An antibody Fv against a Burkholderia DUF5666 protein

Let us begin with a glutamate. It sits on a strand of our target, a DUF5666 domain-containing protein from Burkholderia, where a lysine and a tyrosine of the starting antibody converge on it.

Here is the target: MSAAHADTAIKDGYSTDAEVVEISQTGVTLNQVPLMRIVLRVDDRGGQREVTIRQYVDLGNMPRAGERVRVVVDKSDPKRVTYMGLAPRKP

And here is the starting Fv: VH: EVQLVESGGVVVQPGGSLRLSCAASGFTVSKYDMSWVRQAPGKGLEWVSLIKWYNGLTYYADSVKGRFTISRDNSKNSLYLQMSSLRAEDTALYYCASRYRYYLGDRDKYKAVWGKGTTVTVSS VL: DIQMTQSPSSLSASVGDRVTITCQASQVISDTLNWYQQKPGKAPKLLIYDATNLQTGVPSRFSGSGSGTDFTFTISSLQPEDIATYYCQQSLYYPRTFGPGTKVDIK

Here is the predicted structure of the unmutated complex.
Amino acid sequence: MSAAHADTAIKDGYSTDAEVVEISQTGVTLNQVPLMRIVLRVDDRGGQREVTIRQYVDLGNMPRAGERVRVVVDKSDPKRVTYMGLAPRKP
Amino acid sequence: EVQLVESGGVVVQPGGSLRLSCAASGFTVSKYDMSWVRQAPGKGLEWVSLIKWYNGLTYYADSVKGRFTISRDNSKNSLYLQMSSLRAEDTALYYCASRYRYYLGDRDKYKAVWGKGTTVTVSS
Amino acid sequence: DIQMTQSPSSLSASVGDRVTITCQASQVISDTLNWYQQKPGKAPKLLIYDATNLQTGVPSRFSGSGSGTDFTFTISSLQPEDIATYYCQQSLYYPRTFGPGTKVDIK
């Protein structure tokens, strides 16, 4: 397990929506919560980008490829993104 | 071993259409991000388009969006750029490029591959 | 779109000199900046990826630093074969964008 996968909490961020492009298990778990590799497409202030994150995701909050999700983006580092949950469906 | 060869560049009139091809050898195009980069005579590099290895998502420079279409044909191990509504400012040497990742221990490694380019001239 | 600038636009230096090129992004791109070398009549060659990482097979006299919006590329001891134009490129946002290039010549 590489320390390079550990993220510090985002101190100053903003919420936006993203699309899950790809999601897979890394094979690592912590207290039965899997560490997931998630590729996100974010389209916000700076434009469209794809960001890969690694995050422990509770099984009750697990997204699928193609789903819209809510994320928090670090204001000072657009590569730092935290998955927050599924986004509400549009009416 | 690993090689990209572009073809299809010609002189074409404004408003015309043209398809560029890029044949890959030594690796499988569907497993890597593939891109087109162009360079007008005497000018710098301009990124044109990219197709993601995963699911084939495509991205374009604003200057070509709606006029150019990137695609790949896995059976022919080839990348294409379909160009339409060509303009004088599209005159350039067009490079096909790839960045492919391979794993070495716990570190990602990358190799960048570029072709020699194919020249498109848009002239009336 | 992210606009990239480079400074200087051209330079001449002697063999053995330290050469420094700077690159600036119009907004934060983290460390997602690449440096390419293009020799006359040749395709570009990747030297540095993600601001600081030396591509395999690239001589150790080449280095990169920076994060955020301000980046530096250094040749510690210029060699005759380093005559080229050097480009930075941000690869975080689409469209990806190159800097205008820095032409390096030997006196």
């Amino acid at each position: 397990m590489s320390a390079a996968h550990a993220d510090t909490a985002i101190k100053d961020g903003y919420s936006t929506d993203a699309e899950v492009v790809e999601i897979s298990q890394t094979g690592v778990t912590l207290n039965q919560v899997p560490l997931m590799r998630i590729v996100l497409r974010v389209d916000d202030r700076g434009g469209q980008r794809e960001v890969t994150i690694r995050q422990y995701v509770d099984l009750g909050n697990m997204p699928r490829a193609g789903e819209r999700v809510r994320v928090v983006v670090d204001k000072s580092d657009p590569k730092r993104v935290t998955y927050m949950g599924l986004a509400p469906r549009k009416p | 071993e690993v090689q990209l060869v572009e073809s299809g560049g010609v002189v074409v009139q404004p408003g015309g259409s043209l398809r560029l091809s890029c044949a890959a050898s030594g690796f499988t195009v569907s497993k890597y991000d593939m891109s087109w980069v162009r360079q007008a005579p005497g000018k710098g590099l301009e990124w044109v388009s990219l197709i993601k290895w995963y699911n084939g998502l495509t991205y374009y420079a604003d200057s070509v969006k709606g006029r150019f279409t990137i695609s790949r044909d896995n059976s022919k191990n080839s990348l294409y750029l379909q160009m339409s509504s060509l303009r004088a400012e599209d005159t350039a040497l067009y490079y096909c490029a790839s960045r492919y990742r391979y794993y070495l221990g716990d570190r990602d490694k990358y190799k960048a591959v570029w072709g020699k380019g194919t020249t498109v001239t848009v002239s009336s | 779109d992210i606009q990239m600038t480079q400074s200087p636009s051209s330079l001449s230096a002697s063999v053995g000199d330290r050469v420094t090129i700077t690159c600036q992004a119009s907004q934060v791109i983290s460390d997602t900046l690449n440096w390419y070398q293009q020799k006359p009549g040749k395709a570009p060659k990747l030297l540095i990826y993600d601001a600081t990482n030396l591509q395999t097979g690239v001589p150790s006299r080449f280095s990169g630093s920076g994060s955020g919006t301000d980046f530096t590329f250094t040749i510690s001891s210029l060699q005759p074969e380093d005559i080229a134009t050097y480009y930075c490129q941000q690869s975080l946002y689409y469209p990806r964008t190159f800097g205008p290039g820095t032409k390096v010549d030997i006196k």

Every structure and binding effect I describe comes from a computer prediction, with nothing measured. Numbering runs sequentially along each chain. Binder residues carry the label VH or VL, and unlabelled residues belong to the target.

Our glutamate is Glu50, which forms a salt bridge with VH Lys52 and a hydrogen bond with VH Tyr59. VL, meanwhile, covers the stretches from Gly46 to Arg49 and Asp77 to Lys79. We compare each variant with the best design so far, which I call the reference.

Applied to the starting design, VH Y59D with VL Y93T is predicted to strongly disfavor binding. In CDR-H2, VH Tyr59 lies against Gln48 while bonding to Glu50; in CDR-L3, VL Tyr93 covers Gly46, Gly47, Arg49 and Pro78. The variant cannot be placed reliably. Losing both rings probably costs packing, but we cannot divide the blame.

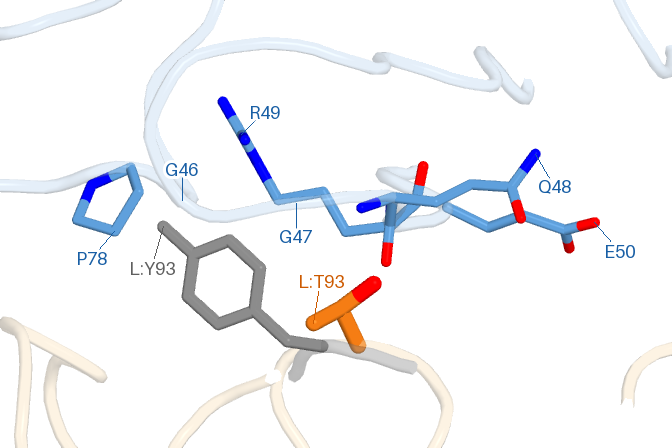
VL Y93T is laid onto the earlier pose near Gly46, Gly47, Arg49 and Pro78, with the old side chain gray, the new one orange and target residues blue. Throughout, dashed lines are the polar contacts of just the one model drawn; the text follows the consensus of the predictions, so the two can differ.

Now take VH L57R, in CDR-H2: it improves predicted affinity. The leucine rests on Val21, whereas the arginine lies against Arg41. That brings two positive charges together, so the contacts do not readily explain the gain. This variant becomes the reference.

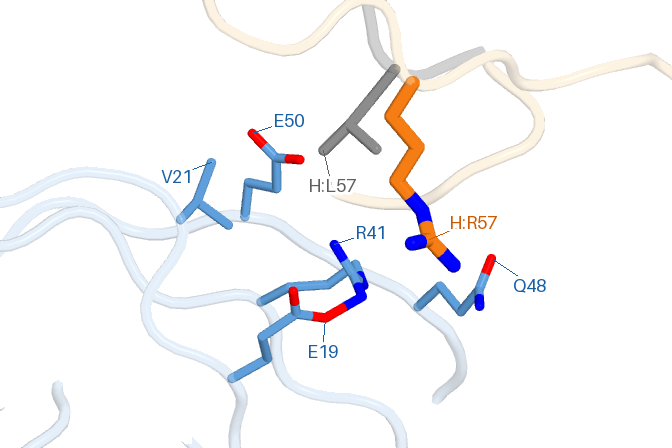
VH L57R is shown with Glu19, Val21 and Arg41.

Swapped into the reference, VH Y59K and VL L92E severely impair modelled binding. We give up the tyrosine's bond to Glu50 and the leucine's packing against Arg49 and Pro78, and no dependable pose emerges. Both new charges look complementary on paper, but perhaps cannot replace the fit of the old side chains. We keep neither.

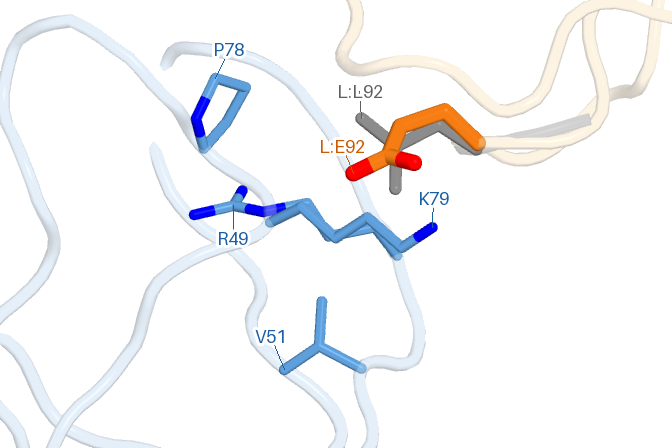
VL L92E is laid onto the earlier pose beside Arg49, Pro78 and Lys79.

VH L104D is computed to be binding-neutral. Neither residue at this CDR-H3 position makes lasting contact with the target, which probably explains the indifference. The leucine stays.

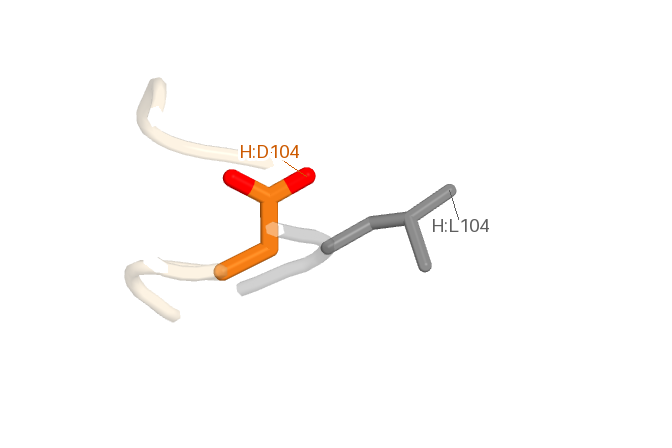
VH L104D is shown with no target residue close enough to draw.

Consider VH K52R: predicted affinity rises. The lysine in CDR-H2 pairs with Glu50 alone, while arginine bridges to both Glu50 and Glu22, plausibly because its broad guanidinium group can serve both carboxylates. Elsewhere, VH Asp108 gains a salt bridge to Arg54, VH Tyr54 meets Ala65, and VL Tyr94 settles against Glu50. We carry the arginine forward.

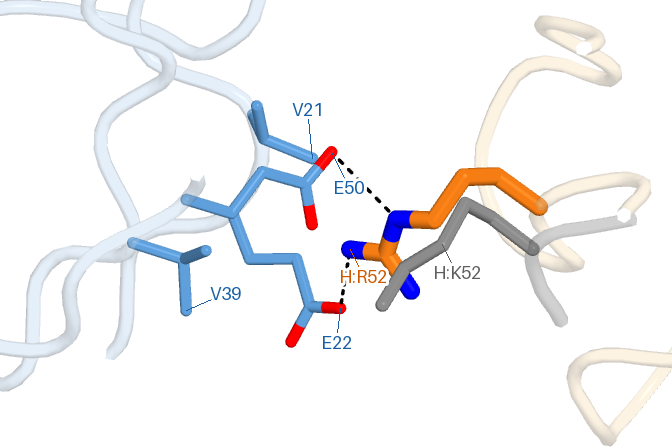
VH K52R is shown with Glu22, Val39 and Glu50.

Introduced alone, VH Y59K impairs predicted binding. The tyrosine's contacts with Gln48 and Glu50 disappear, and the lysine finds no stable partner. VH Arg52 and VH Trp53 also lose their bonds to Glu22. Here the cost belongs to one substitution, suggesting that the ring helps seat the whole loop. We retain the tyrosine.

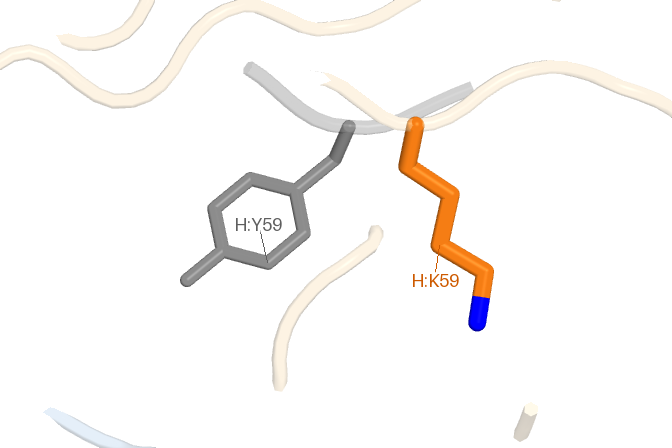
VH Y59K is shown with the old binder laid onto the new pose and no target residue in range.

Together, VL T32S and VL Y94F are expected to favor binding. In CDR-L1, the threonine only grazes Lys79, but the serine hydrogen-bonds to it. In CDR-L3, phenylalanine preserves the backbone bond to Gln48 and the packing against Glu50, neither of which needs a hydroxyl.

VH adjusts too: VH Tyr59 trades Gln48 for a hydrogen bond to Arg41, and VH Arg101 pairs with Glu22 while approaching the like-charged Arg37. The serine's new bond is an attractive explanation, although neither substitution is isolated. Both enter the reference.

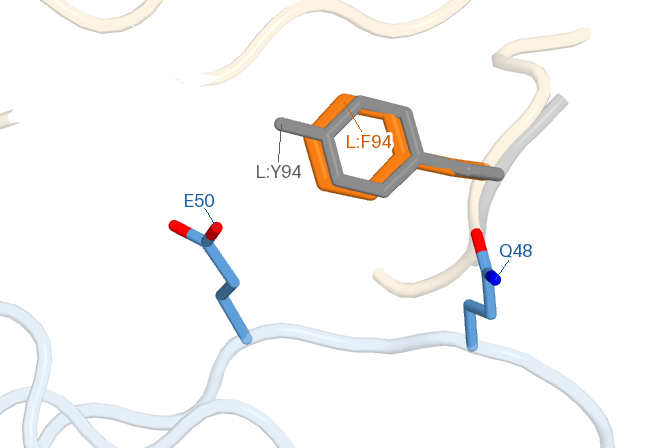
VL Y94F is shown with Gln48 and Glu50.

On this background, VH L104D leaves predicted affinity about where it is. The position again has no steady partner. Hydrogen bonds from VH Tyr103 to Arg37 and from the VH Asp106 backbone to Arg54 drop out at no evident cost. The reference stands.

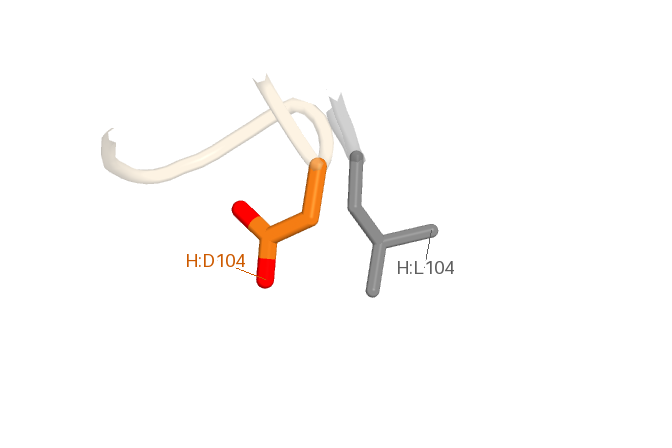
VH L104D is shown without any nearby target residue.

Placed in the reference, VH R52M and VH Y54N reduce computed binding. Methionine merely brushes Glu50, where arginine bridges both glutamates. Asparagine skims Val21 and Glu22, where tyrosine packs against them and Ala65. Some VL packing on Lys79 and Glu50 goes as well. I suspect the lost charge, though this pair cannot establish that, and we set both aside.

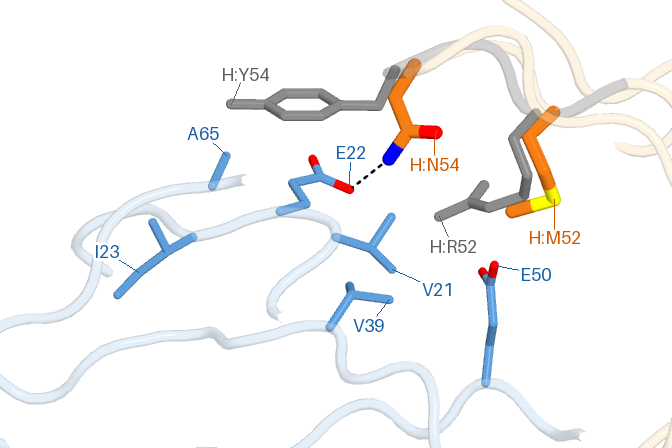
VH R52M and VH Y54N are shown with Val21, Glu22, Glu50 and Ala65.

VH Y103L, in CDR-H3, is predicted to be neutral for binding. The tyrosine packs against Arg37 and hydrogen-bonds to it; leucine does neither, and VH Arg101 loses its bridge to Glu22. Apparently these contacts contribute little overall. With nothing gained, the tyrosine remains.

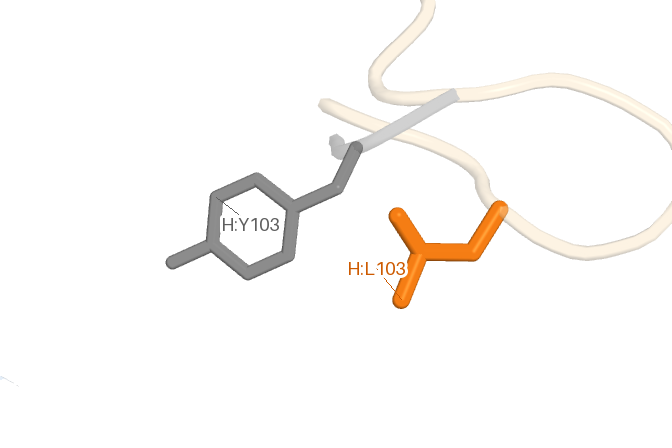
VH Y103L is shown with the old binder laid onto the new pose and no target residue nearby.

Turn to VH D108F with VL Q27S: modelled affinity falls sharply. The CDR-H3 aspartate forms salt bridges with Arg37 and Arg54, and the CDR-L1 glutamine reaches the backbone of Gly46. Neither replacement holds on to the target, and VH Arg52 lets go of Glu22. Removing an acid from two arginines is a likely cost, but the shorter serine may contribute. Both are dropped.

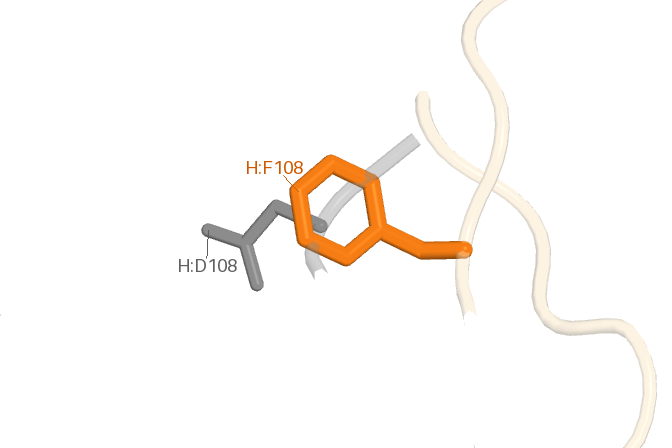
VH D108F is shown with the old binder laid onto the new pose and no target residue close enough to draw.

Swapping in VH R52N and VL F94Y impairs expected binding. Asparagine hydrogen-bonds to Glu50 but cannot make either salt bridge, while the restored tyrosine makes the same contacts as phenylalanine. VH Tyr59 and VH Tyr103 also lose their bonds to Arg41 and Arg37, respectively. This points toward the missing arginine, without proving it. The reference is unchanged.

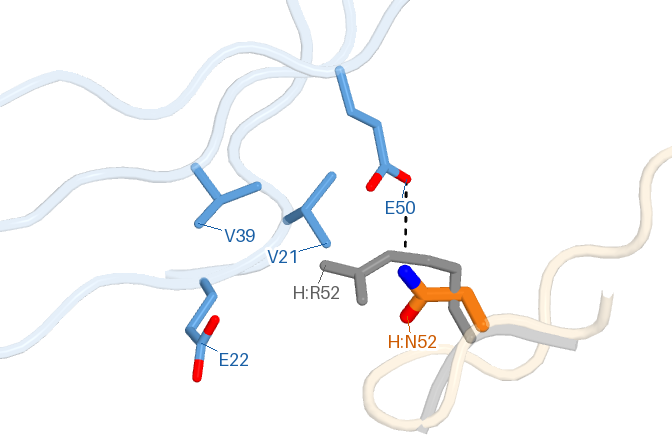
VH R52N is shown with Glu22, Val39 and Glu50.

Applied together, VH N55D and VH Y103W are roughly binding-neutral in the prediction. The CDR-H2 asparagine hardly reaches Glu19 and Val21; aspartate gains a salt bridge to Arg41 but sits near the negative Glu19. Tryptophan keeps the packing on Arg37, gives up the hydrogen bond and adds contact with Thr26. Gains and losses may cancel, and we adopt neither.

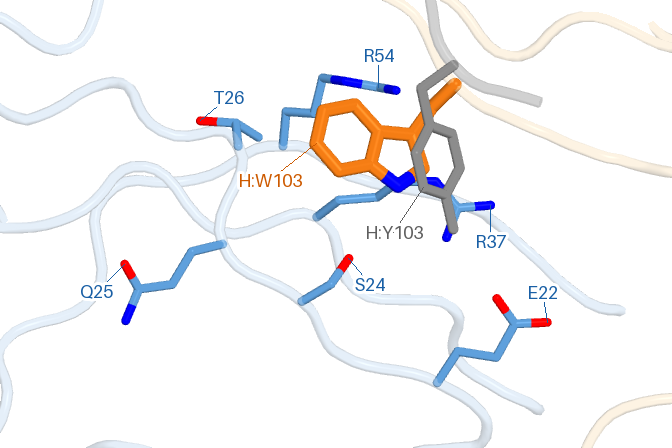
VH Y103W is shown with Ser24, Thr26, Arg37 and Arg54.

Next, VH Y54W with VL S30Y greatly weakens predicted affinity. In the reference, VH Tyr54 fits against Val21, Glu22 and Ala65, and VL Ser30 in CDR-L1 hydrogen-bonds to Asp77 and the Lys79 backbone. Both replacements are bulkier, so crowding is plausible, but we have no trustworthy pose to check. Neither is kept.

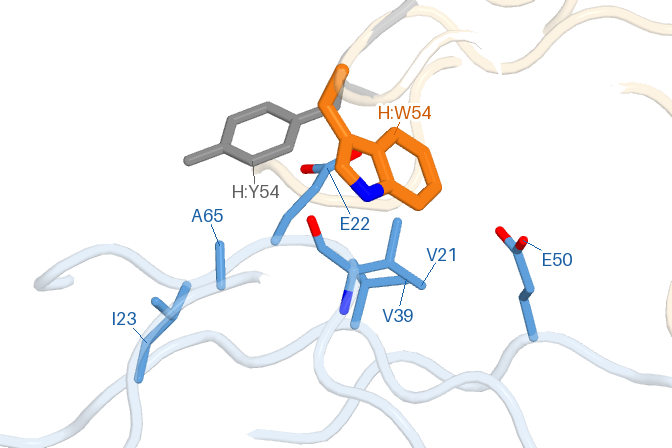
VH Y54W is laid onto the earlier pose near Val21, Glu22 and Ala65.

Brought into the reference, VH Y54N and VH R101T boost modelled binding. Asparagine exchanges the ring's packing for a hydrogen bond to the Val21 backbone. Threonine, in CDR-H3, gives up the bridge to Glu22 but removes a positive charge beside Arg37, which it touches only lightly. VH Tyr103 moves its hydrogen bond from Arg37 to Ser24.

Relieved repulsion may help, though the credit cannot be separated. Recall that the same asparagine fares worse alongside VH R52M, which strengthens our suspicion of the methionine. We keep both new substitutions.

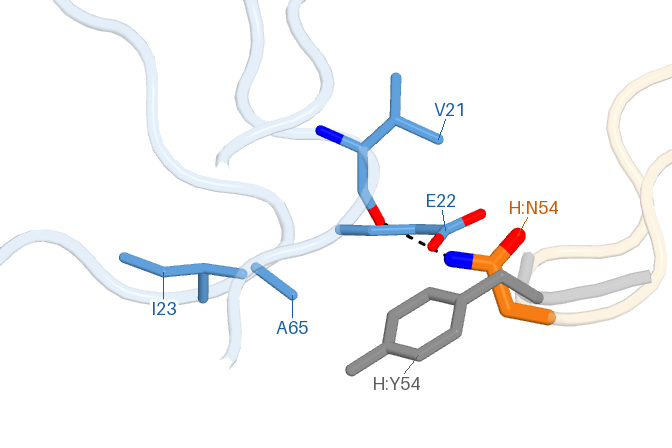
VH Y54N is shown with Val21, Glu22, Ile23 and Ala65.

VL S30N with VL D31L is computed to disfavor binding heavily. The serine bonds to Asp77 and the Lys79 backbone, and the aspartate pairs with the charge of Lys79. No reliable pose is found for the variant. Leucine cannot form that salt bridge, and asparagine may not fit as serine does; either could matter. We stay with the reference.

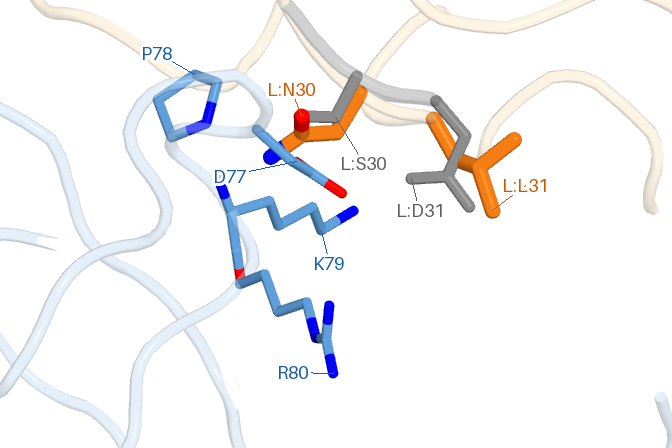
VL S30N and VL D31L are laid onto the earlier pose beside Asp77, Pro78, Lys79 and Arg80.

The best design therefore carries VH K52R, Y54N, L57R and R101T, with VL T32S and Y94F. It is predicted to bind far better than the start, and its interface is modelled with confidence.

Here is its sequence: VH: EVQLVESGGVVVQPGGSLRLSCAASGFTVSKYDMSWVRQAPGKGLEWVSLIRWNNGRTYYADSVKGRFTISRDNSKNSLYLQMSSLRAEDTALYYCASRYTYYLGDRDKYKAVWGKGTTVTVSS VL: DIQMTQSPSSLSASVGDRVTITCQASQVISDSLNWYQQKPGKAPKLLIYDATNLQTGVPSRFSGSGSGTDFTFTISSLQPEDIATYYCQQSLYFPRTFGPGTKVDIK

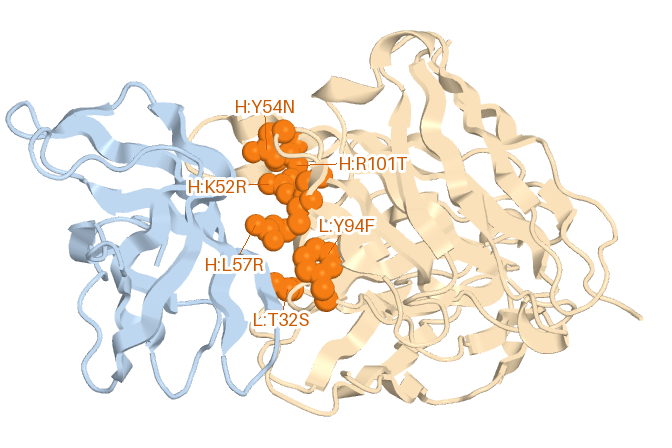
The whole final complex shows the target in pale blue, the binder in pale orange and the side chains that differ from the start as orange spheres.

So what does this target want? Along its strands, the predictions favor arginine at VH 52, spanning Glu22 and Glu50, and tyrosine at VH 59, bonding to Glu50. They also favor arginine at VH 57, which pairs with Glu19 in the final model. Single substitutions support all three choices.

Paired substitutions suggest the rest: an aspartate at VH 108 for Arg37 and Arg54, and compact, neutral polar residues at VH 54 and 101. Around Lys79, the predictions favor serines at VL 30 and 32 flanking an aspartate. Leucine and tyrosine at VL 92 and 93 cover Arg49 and Pro78, with phenylalanine at VL 94 against Glu50. VH 103 and 104 tolerate the changes tried.

The predictions argue against removing the charges at VH 52 and 108 or VL 31, enlarging VH 54 and VL 30 together, and trading a well-seated ring for a charge simply because an opposite charge lies nearby.